Biochemist: The target is a DUF6950 domain-containing protein from Alphaproteobacteria: MSDIGELLQDHIDAVSSKDAQWGVDDCSPWADEWQAMFTGERVIPEPDWHSWEEAEAKISAAGSLCALWEEALIGELLWETGAPEFGDVGIINTRIAGQVSGIFLDHGRFVWRVRRGVSMLMPREIVKVWTFQK

The starting binder is a nanobody: DVQLVESGGGLVQAGGSLGLSCAASGTTFRVLTVGWYRQAPGKQREMVATSNIVLPPRYADSAKGRFTISRDNAKNTVYLQMNSLKPEDTAVYYCNYNLKDKGGRLVKYWGQGTQVTVSS

Modelled complex:
């Protein structure tokens, strides 16, 4: 079987030397595209923000980044879980950037899209975990 | 680009079976997930089954146990075997390919659809 780890490394490598474009491959569309590679569906199929200000407006209208995902997530596309596994998507809370969307790695780590490339950390606070691997 | 050609639809009595196929041609992109969707009159298009190169197939609850998705990678063809058909399965069935383009973006391709009609 193909290694999901190889696919995730490819997904990370694809953006490692690029500046993020709002509504195209910022943290939410980037994590959403990852899960869609397996489910065939986006949670947020038509991101329509082109700047930080527009993205913040969408988040504020929903109440939070997590709420934005929850409003858009309908049916059985993803299942909420309490224990992240490699490749699961979710929301963490960071001190500096607040809530961010990203992908869980092994050993409790988390990767998320930043201005150039990705950032990787051990999250202090996990807000939500969703899996496409039932 | 990718062209998808669906076949196998038709009229069948409740309890019967149909096999759908979808042949893909014309791509240099890596295909990640293929699927079958359906749309009944007045309803939104819904997922029926998906097949991925890494994970087991996924099925809608309405299809589990009755429908089987499969792939023949050598023929670039995906199939949907539908057994124990019910009138509520009546819909236009679409195949869908998801692949990454050269820019690393996930792109969806859809077939034209094939009508399945299940009579009681």
């Amino acid at each position: 079987m193909s290694d999901i780890g190889e696919l995730l490394q490819d997904h990370i490598d694809a953006v490692s030397s690029k500046d993020a474009q709002w509504g195209v491959d910022d943290c939410s569309p980037w994590a959403d595209e990852w899960q869609a590679m397996f489910t065939g569906e986006r949670v947020i199929p038509e991101p329509d923000w082109h700047s930080w200000e527009e993205a913040e407006a969408k988040i504020s209208a929903a109440g939070s980044l997590c709420a934005l995902w929850e409003e858009a997530l309908i049916g059985e596309l993803l299942w909420e879980t309490g224990a992240p596994e490699f490749g699961d998507v979710g929301i963490i809370n960071t001190r500096i950037a607040g809530q961010v969307s990203g992908i869980f790695l092994d050993h409790g780590r988390f990767v998320w899209r930043v201005r150039r490339g990705v950032s990787m950390l051990m999250p202090r606070e996990i807000v939500k975990v969703w899996t496409f691997q039932k | 680009d990718v062209q998808l050609v669906e076949s196998g639809g038709g009229l069948v009595q409740a309890g019967g079976s149909l096999g759908l196929s979808c042949a893909a041609s014309g791509t240099t992109f890596r295909v990640l997930t293929v699927g079958w969707y359906r749309q009944a009159p007045g309803k939104q298009r819904e997922m029926v089954a998906t097949s991925n190169i890494v994970l087991p197939p996924r099925y809608a609850d309405s299809a589990k146990g009755r429908f089987t998705i499969s792939r023949d990678n050598a023929k670039n063809t995906v199939y949907l075997q539908m057994n124990s058909l019910k009138p509520e399965d009546t819909a236009v069935y679409y195949c869908n390919y998801n692949l990454k383009d050269k820019g690393g973006r996930l792109v969806k391709y859809w077939g034209q659809g094939t009508q399945v009609t299940v009579s009681s």

Where do they meet?

Structural biologist: Around the target's helical Met37 and Phe38, with neighbouring loops supplying Gly40, Glu41, Leu77, Trp79 and Phe132. Numbering is sequential along each chain, without an antibody scheme. All structures and outcomes here are computed predictions, not measurements.

Biochemist: Is T33K+R105K harmful or helpful to the complex?

Structural biologist: Very harmful, by prediction. CDR1's Thr33 originally hydrogen-bonds to the target's Met37 backbone, and CDR3's Arg105 forms a salt bridge with target Glu33. The mutant cannot be placed reliably, so its contacts are unknown.

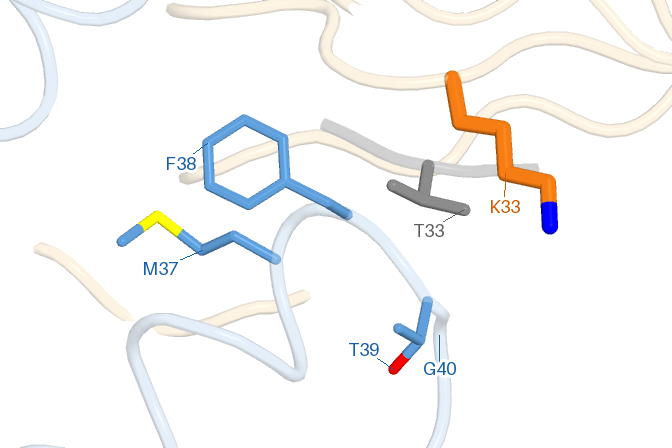
T33K beside target Met37 and Phe38, with the old side chain gray, the new orange and target residues blue. Each close-up shows one of several predicted models, with close polar atoms joined by dashes; a bond that most other predictions lack is treated as absent in the text.

Biochemist: If I drop N52E+L55P, do I miss a better binder?

Structural biologist: No, predicted binding falls sharply, with no dependable pose. CDR2's Asn52 and Leu55 both rest against target Phe38, where an added charge and a backbone-constraining proline may fit poorly.

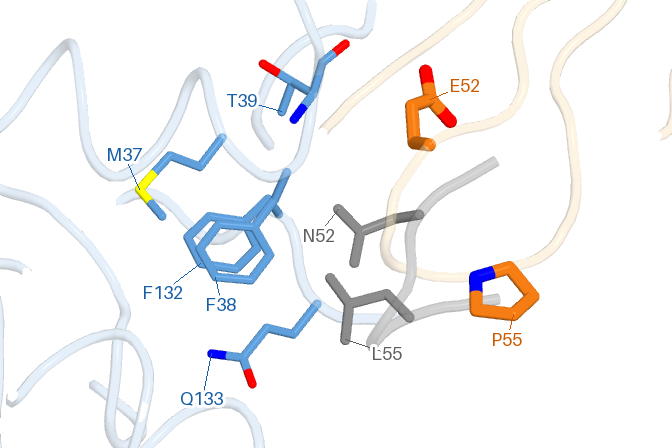
N52E+L55P near target Met37, Phe38 and Phe132.

Biochemist: How does R30Q+G104N alter the interaction?

Structural biologist: The predicted interaction is enhanced, making this the working design. CDR1's position 30 stays peripheral, while CDR3's Asn104 reaches target Ala14. Binder Thr33 adds a hydrogen bond to the target's Phe38 backbone, and binder Ile53 meets target Leu7. Either mutation could be responsible.

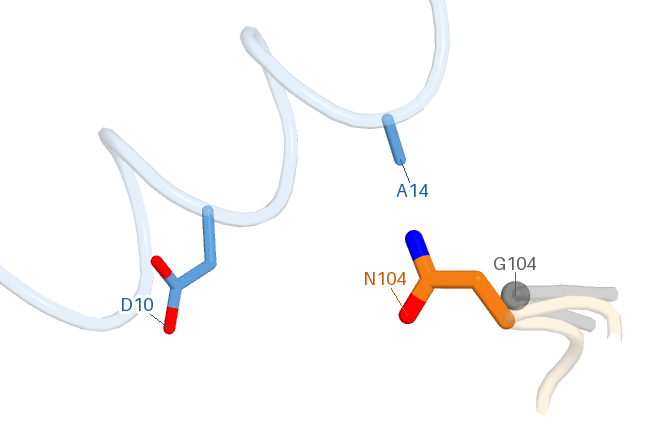
G104N near target Asp10 and Ala14.

Biochemist: Which binds more tightly, T33Y+R58V+R105H or the working design?

Structural biologist: The working design, by a wide predicted margin. The mutant has no trustworthy placement. Valine cannot reproduce the hydrogen bond from CDR2's Arg58 to the target's Leu77 backbone, and histidine probably forfeits the salt bridge to target Glu33.

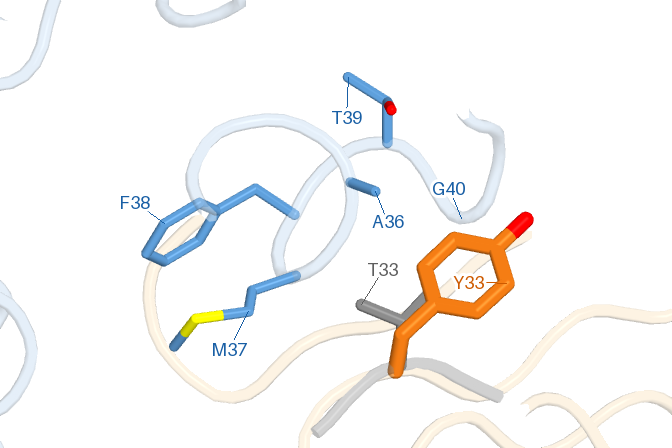
T33Y beside target residues Ala36 through Gly40.

Biochemist: Should I expect N52D+I53D to leave binding intact?

Structural biologist: Expect a large change for the worse. No clear pose emerges, plausibly because the hydrophobic surface of target Phe38 and Leu7 would now face carboxylates, which are costly to bury.

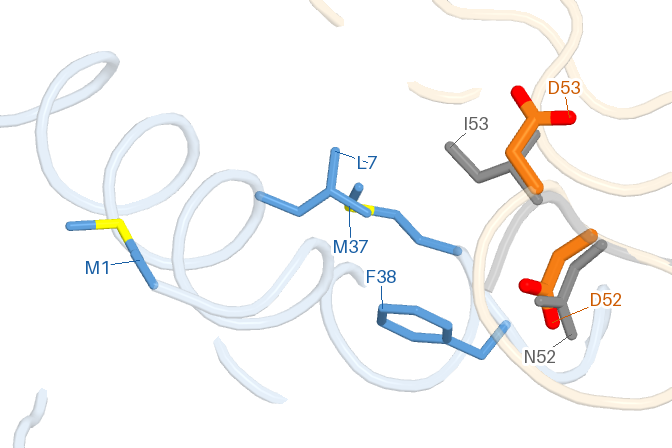
N52D+I53D near target Leu7, Met37 and Phe38.

Biochemist: Is R58L+N104Q predicted to strengthen or weaken binding?

Structural biologist: Predicted to weaken it. Binder Gln104 still touches target Ala14. Binder Leu58 rests against target Leu77, but loses arginine's hydrogen bond there and its contact with target Trp79, making it the likelier cause.

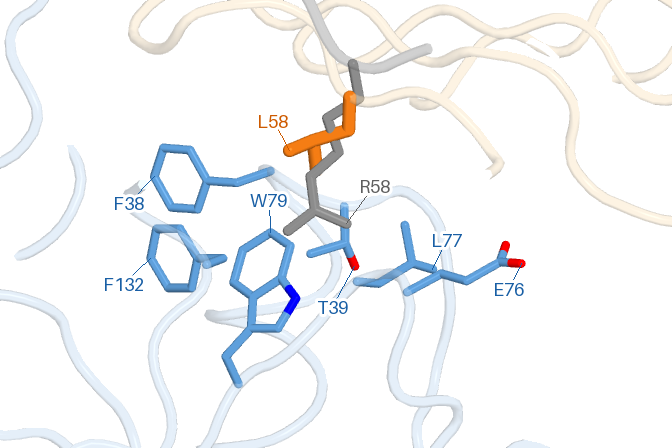
R58L near target Leu77 and Trp79.

Biochemist: Does V54M+R58L help or harm?

Structural biologist: It harms the modelled complex badly, leaving the pose uncertain. Arginine is removed again, and methionine may fit differently where CDR2's Val54 meets target Phe38.

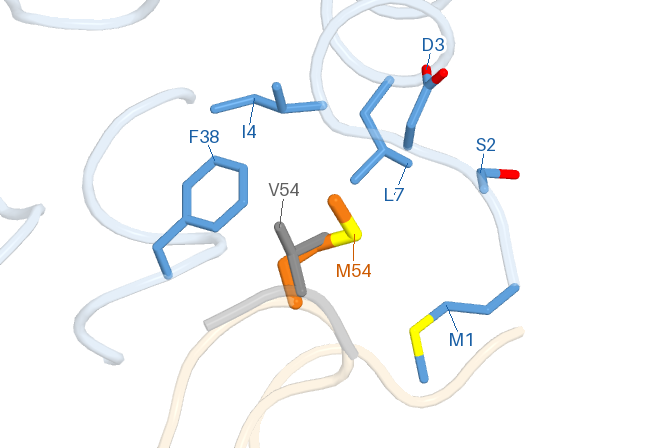
V54M near target Ile4, Leu7 and Phe38.

Biochemist: Would skipping L32P+T33L+K100P mean missing an improvement?

Structural biologist: No, expected binding declines steeply, without a credible pose. Binder Leu32 and Lys100 both lean on target Met37. Prolines could distort their loops, CDR1 and CDR3, while leucine lacks threonine's hydrogen-bonding hydroxyl.

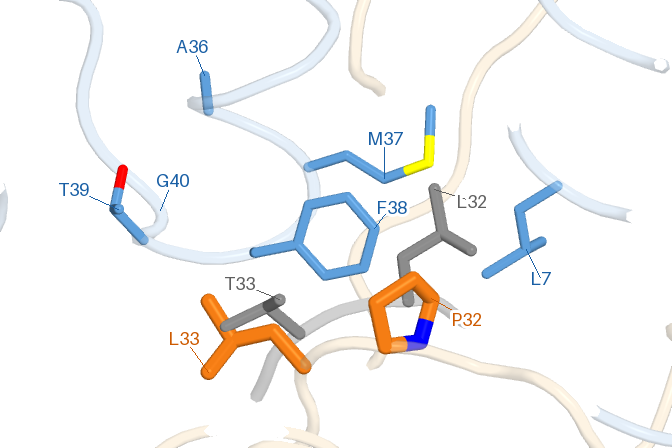
L32P+T33L near target Leu7, Met37 and Phe38.

Biochemist: What does T33Y+L55N do to the interaction?

Structural biologist: It is greatly diminished in the prediction. Binder Tyr33 lies against target Thr39 and Gly40 without threonine's hydrogen bonds. Binder Asn55 trades hydrophobic packing for bonds to the target's Phe132 and Lys134 backbone. Framework Tyr37 also loses target Glu41, suggesting a shifted fit.

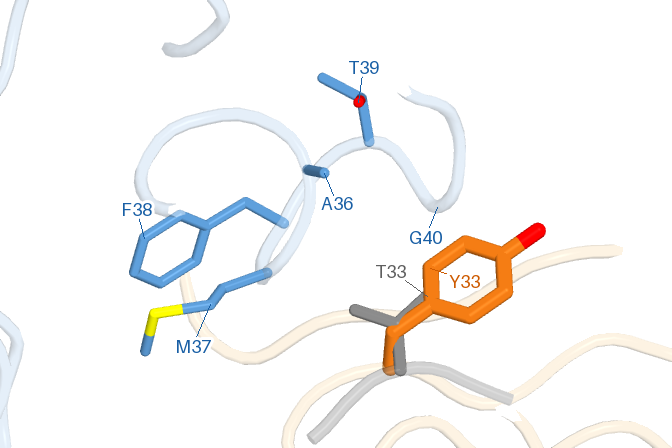
T33Y near target Thr39 and Gly40.

Biochemist: Which is tighter, L32I+N104G or the working design?

Structural biologist: Neither; they are predicted to be about equivalent, so the working design stays. Binder Ile32 still contacts target Met37, while glycine only grazes target Ala14. Asparagine's packing there may be dispensable, unless isoleucine compensates.

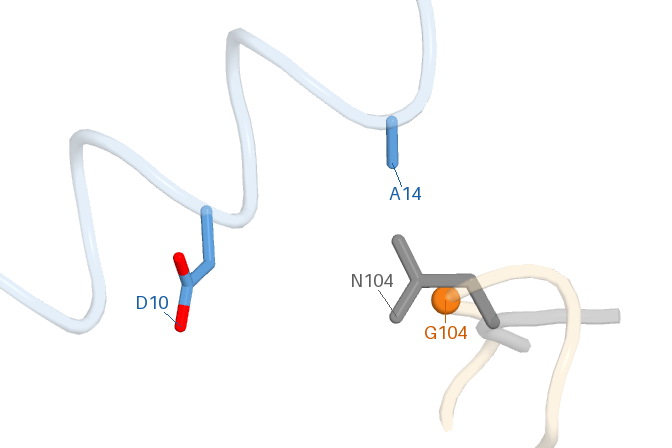
N104G near target Asp10 and Ala14.

Biochemist: Does L55G+R58N preserve binding or change it?

Structural biologist: Expect much weaker binding. The pose is unresolved, but both shortened residues probably surrender aromatic contacts: target Phe38 and Phe132 for binder position 55, and target Trp79 for position 58.

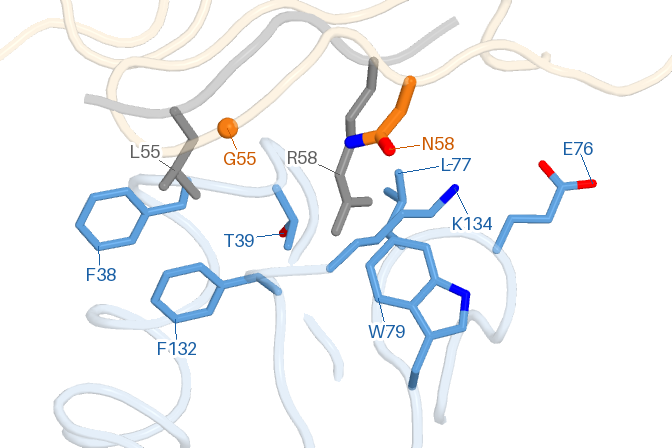
L55G+R58N near target Phe38, Trp79 and Phe132.

Biochemist: Does L32I+L55A+N98T strengthen or weaken binding?

Structural biologist: It is predicted to weaken it greatly. Binder Ile32 gains contacts and CDR3's position 98 remains marginal, but binder Ala55 no longer reaches target Phe38 or Phe132. With L32I tolerated earlier, that lost packing is a reasonable suspect.

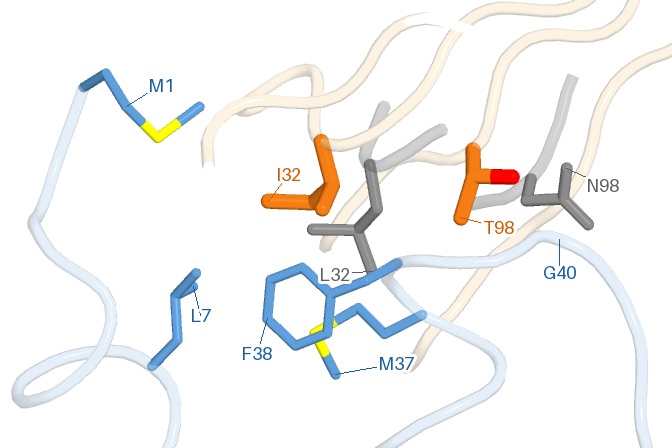
L32I+N98T near target Leu7, Met37 and Gly40.

Biochemist: Is L106M+K108R helpful or harmful?

Structural biologist: Harmful, as modelled. Both CDR3 positions keep their contacts, and Arg108 even adds a salt bridge to target Glu41. However, binder Thr33 loses its hydrogen bond to target Phe38, and binder Asn52 its packing there, which may outweigh the gain.

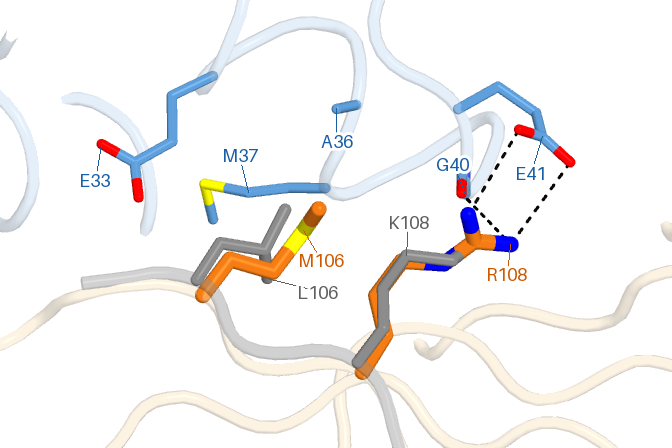
L106M+K108R near target Glu33, Met37 and Glu41.

Biochemist: Would I overlook a better binder by dropping V54L+L55Y+N98R?

Structural biologist: No, computed binding is far weaker. All three side chains grow, possibly crowding the surface around target Phe38 and Gly40, though without a reliable pose that remains conjecture.

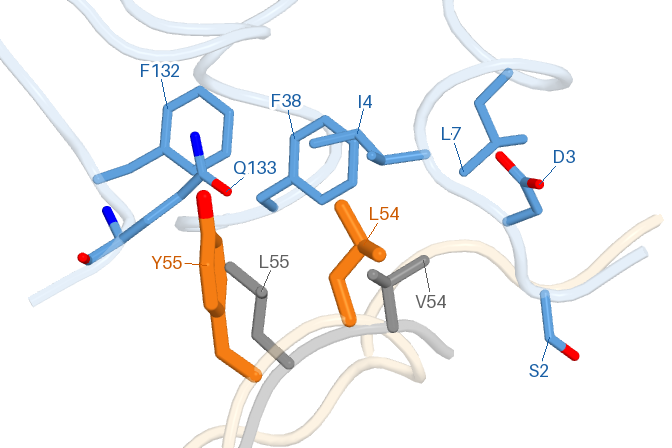
V54L+L55Y laid onto the earlier design's pose, near target Ile4, Phe38 and Phe132.

Biochemist: How does T33Y+K108R affect the interaction?

Structural biologist: The predicted interaction is much diminished. Binder Arg108 pairs with target Glu41, but tyrosine again loses threonine's bonds to the target backbone, and binder Arg58 loses its bond to target Leu77. The bulky ring may displace the binder.

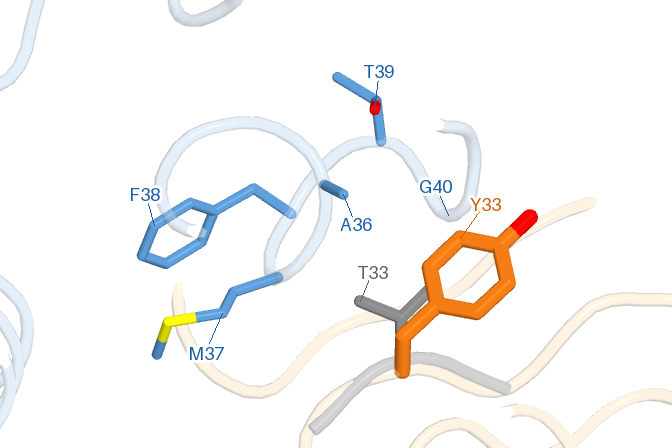
T33Y beside target Met37, Phe38, Thr39 and Gly40.

Biochemist: Compare V54L+K100L with the working design: which binds more tightly?

Structural biologist: The mutant, by prediction, and it becomes the working design. Binder position 54 moves from target Phe38 to Asp3 and Ile4. Binder Leu100 keeps the contact with target Met37, whose nonpolar side chain may prefer leucine to lysine. Their contributions cannot be separated.

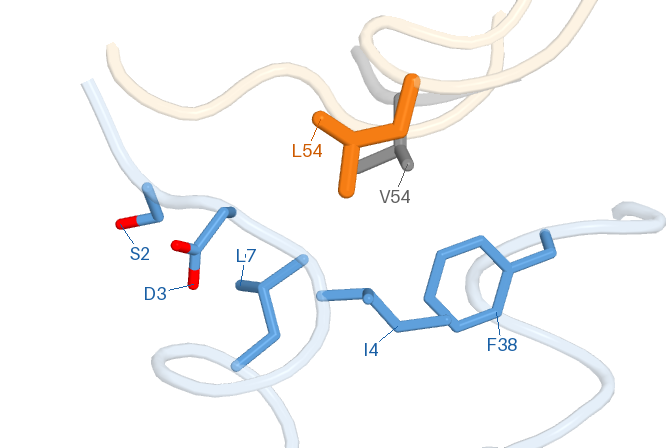
V54L near target Asp3, Ile4 and Phe38.

Biochemist: Should I expect L32M+P56D+P57E to leave binding intact?

Structural biologist: Expect a change for the better, so these mutations carry forward. Binder Met32 adds target Phe38 to its contacts with Leu7 and Met37. Binder Ile53 and Leu54 also gain that ring, while Leu55 leaves it. The new acidic residues make no lasting target contact, but removing the prolines may let CDR2 resettle.

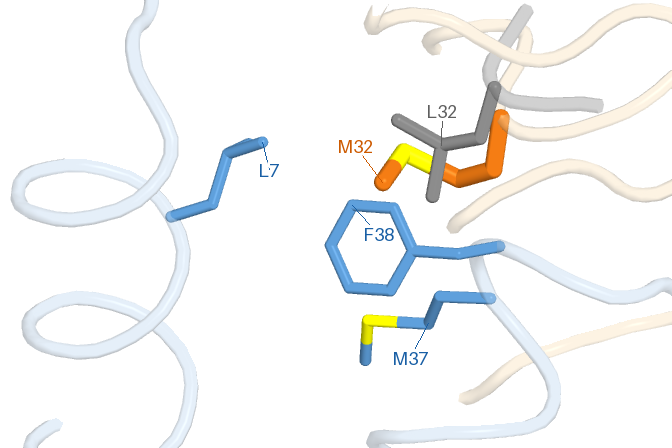
L32M near target Leu7, Met37 and Phe38.

Biochemist: Is L100V+R105W predicted to strengthen or weaken binding?

Structural biologist: Predicted to weaken it severely. Binder Val100 still touches target Met37, but Trp105 merely brushes target Val24 and Glu33. The lost salt bridge seems the likelier cause, even though arginine sits near the like-charged target Arg42.

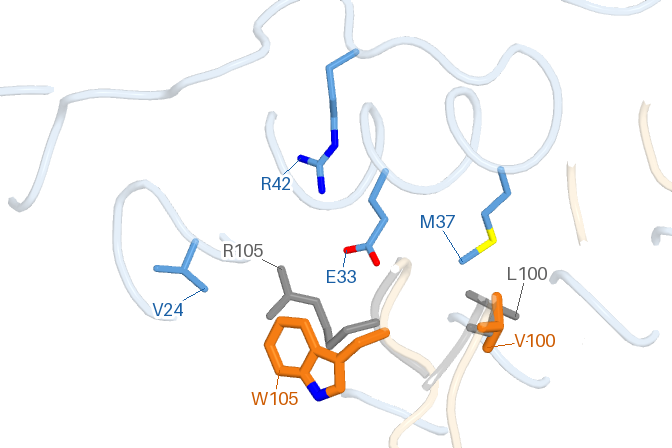
L100V+R105W near target Val24, Glu33, Met37 and Arg42.

Biochemist: Which design comes out best?

Structural biologist: The one carrying R30Q+L32M+V54L+P56D+P57E+K100L+G104N, predicted to bind far better than the start, with a confidently modelled interface: DVQLVESGGGLVQAGGSLGLSCAASGTTFQVMTVGWYRQAPGKQREMVATSNILLDERYADSAKGRFTISRDNAKNTVYLQMNSLKPEDTAVYYCNYNLLDKGNRLVKYWGQGTQVTVSS

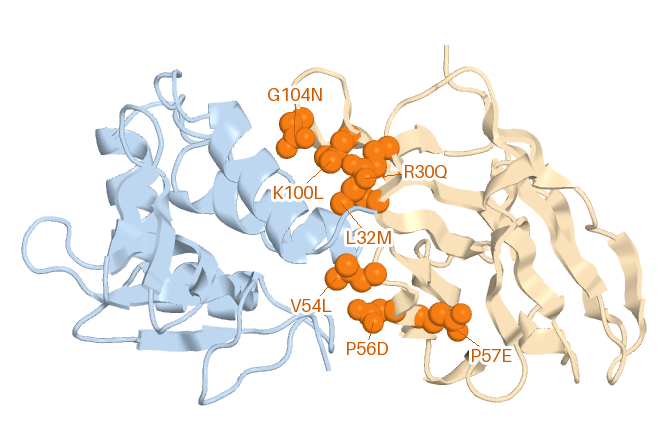
The final complex, with the target pale blue, the binder pale orange and side chains differing from the start as orange spheres.

Biochemist: So what does this target want from a binder?

Structural biologist: The predictions favor hydrophobic coverage of target Met37 and Phe38, supplied by binder Met32, Ile53, Leu54, Leu100 and Leu106. Beside these, they favor small, neutral polar residues, the binder's Thr33 and Asn52, hydrogen-bonding to the target backbone.

Around that core, they favor binder Arg58 reaching target Trp79 and the Leu77 backbone, and binder Arg105 pairing with target Glu33. Binder Tyr37 and Lys108 add hydrogen bonds to target Glu41 and Gly40, respectively.

They disfavor bulk at binder position 33, acids at 52 and 53, and replacing either arginine. Every mutant replacing binder Leu55 also fares badly, although it is not among the final contacts. Because the mutations come in combinations, each of these preferences is an inference.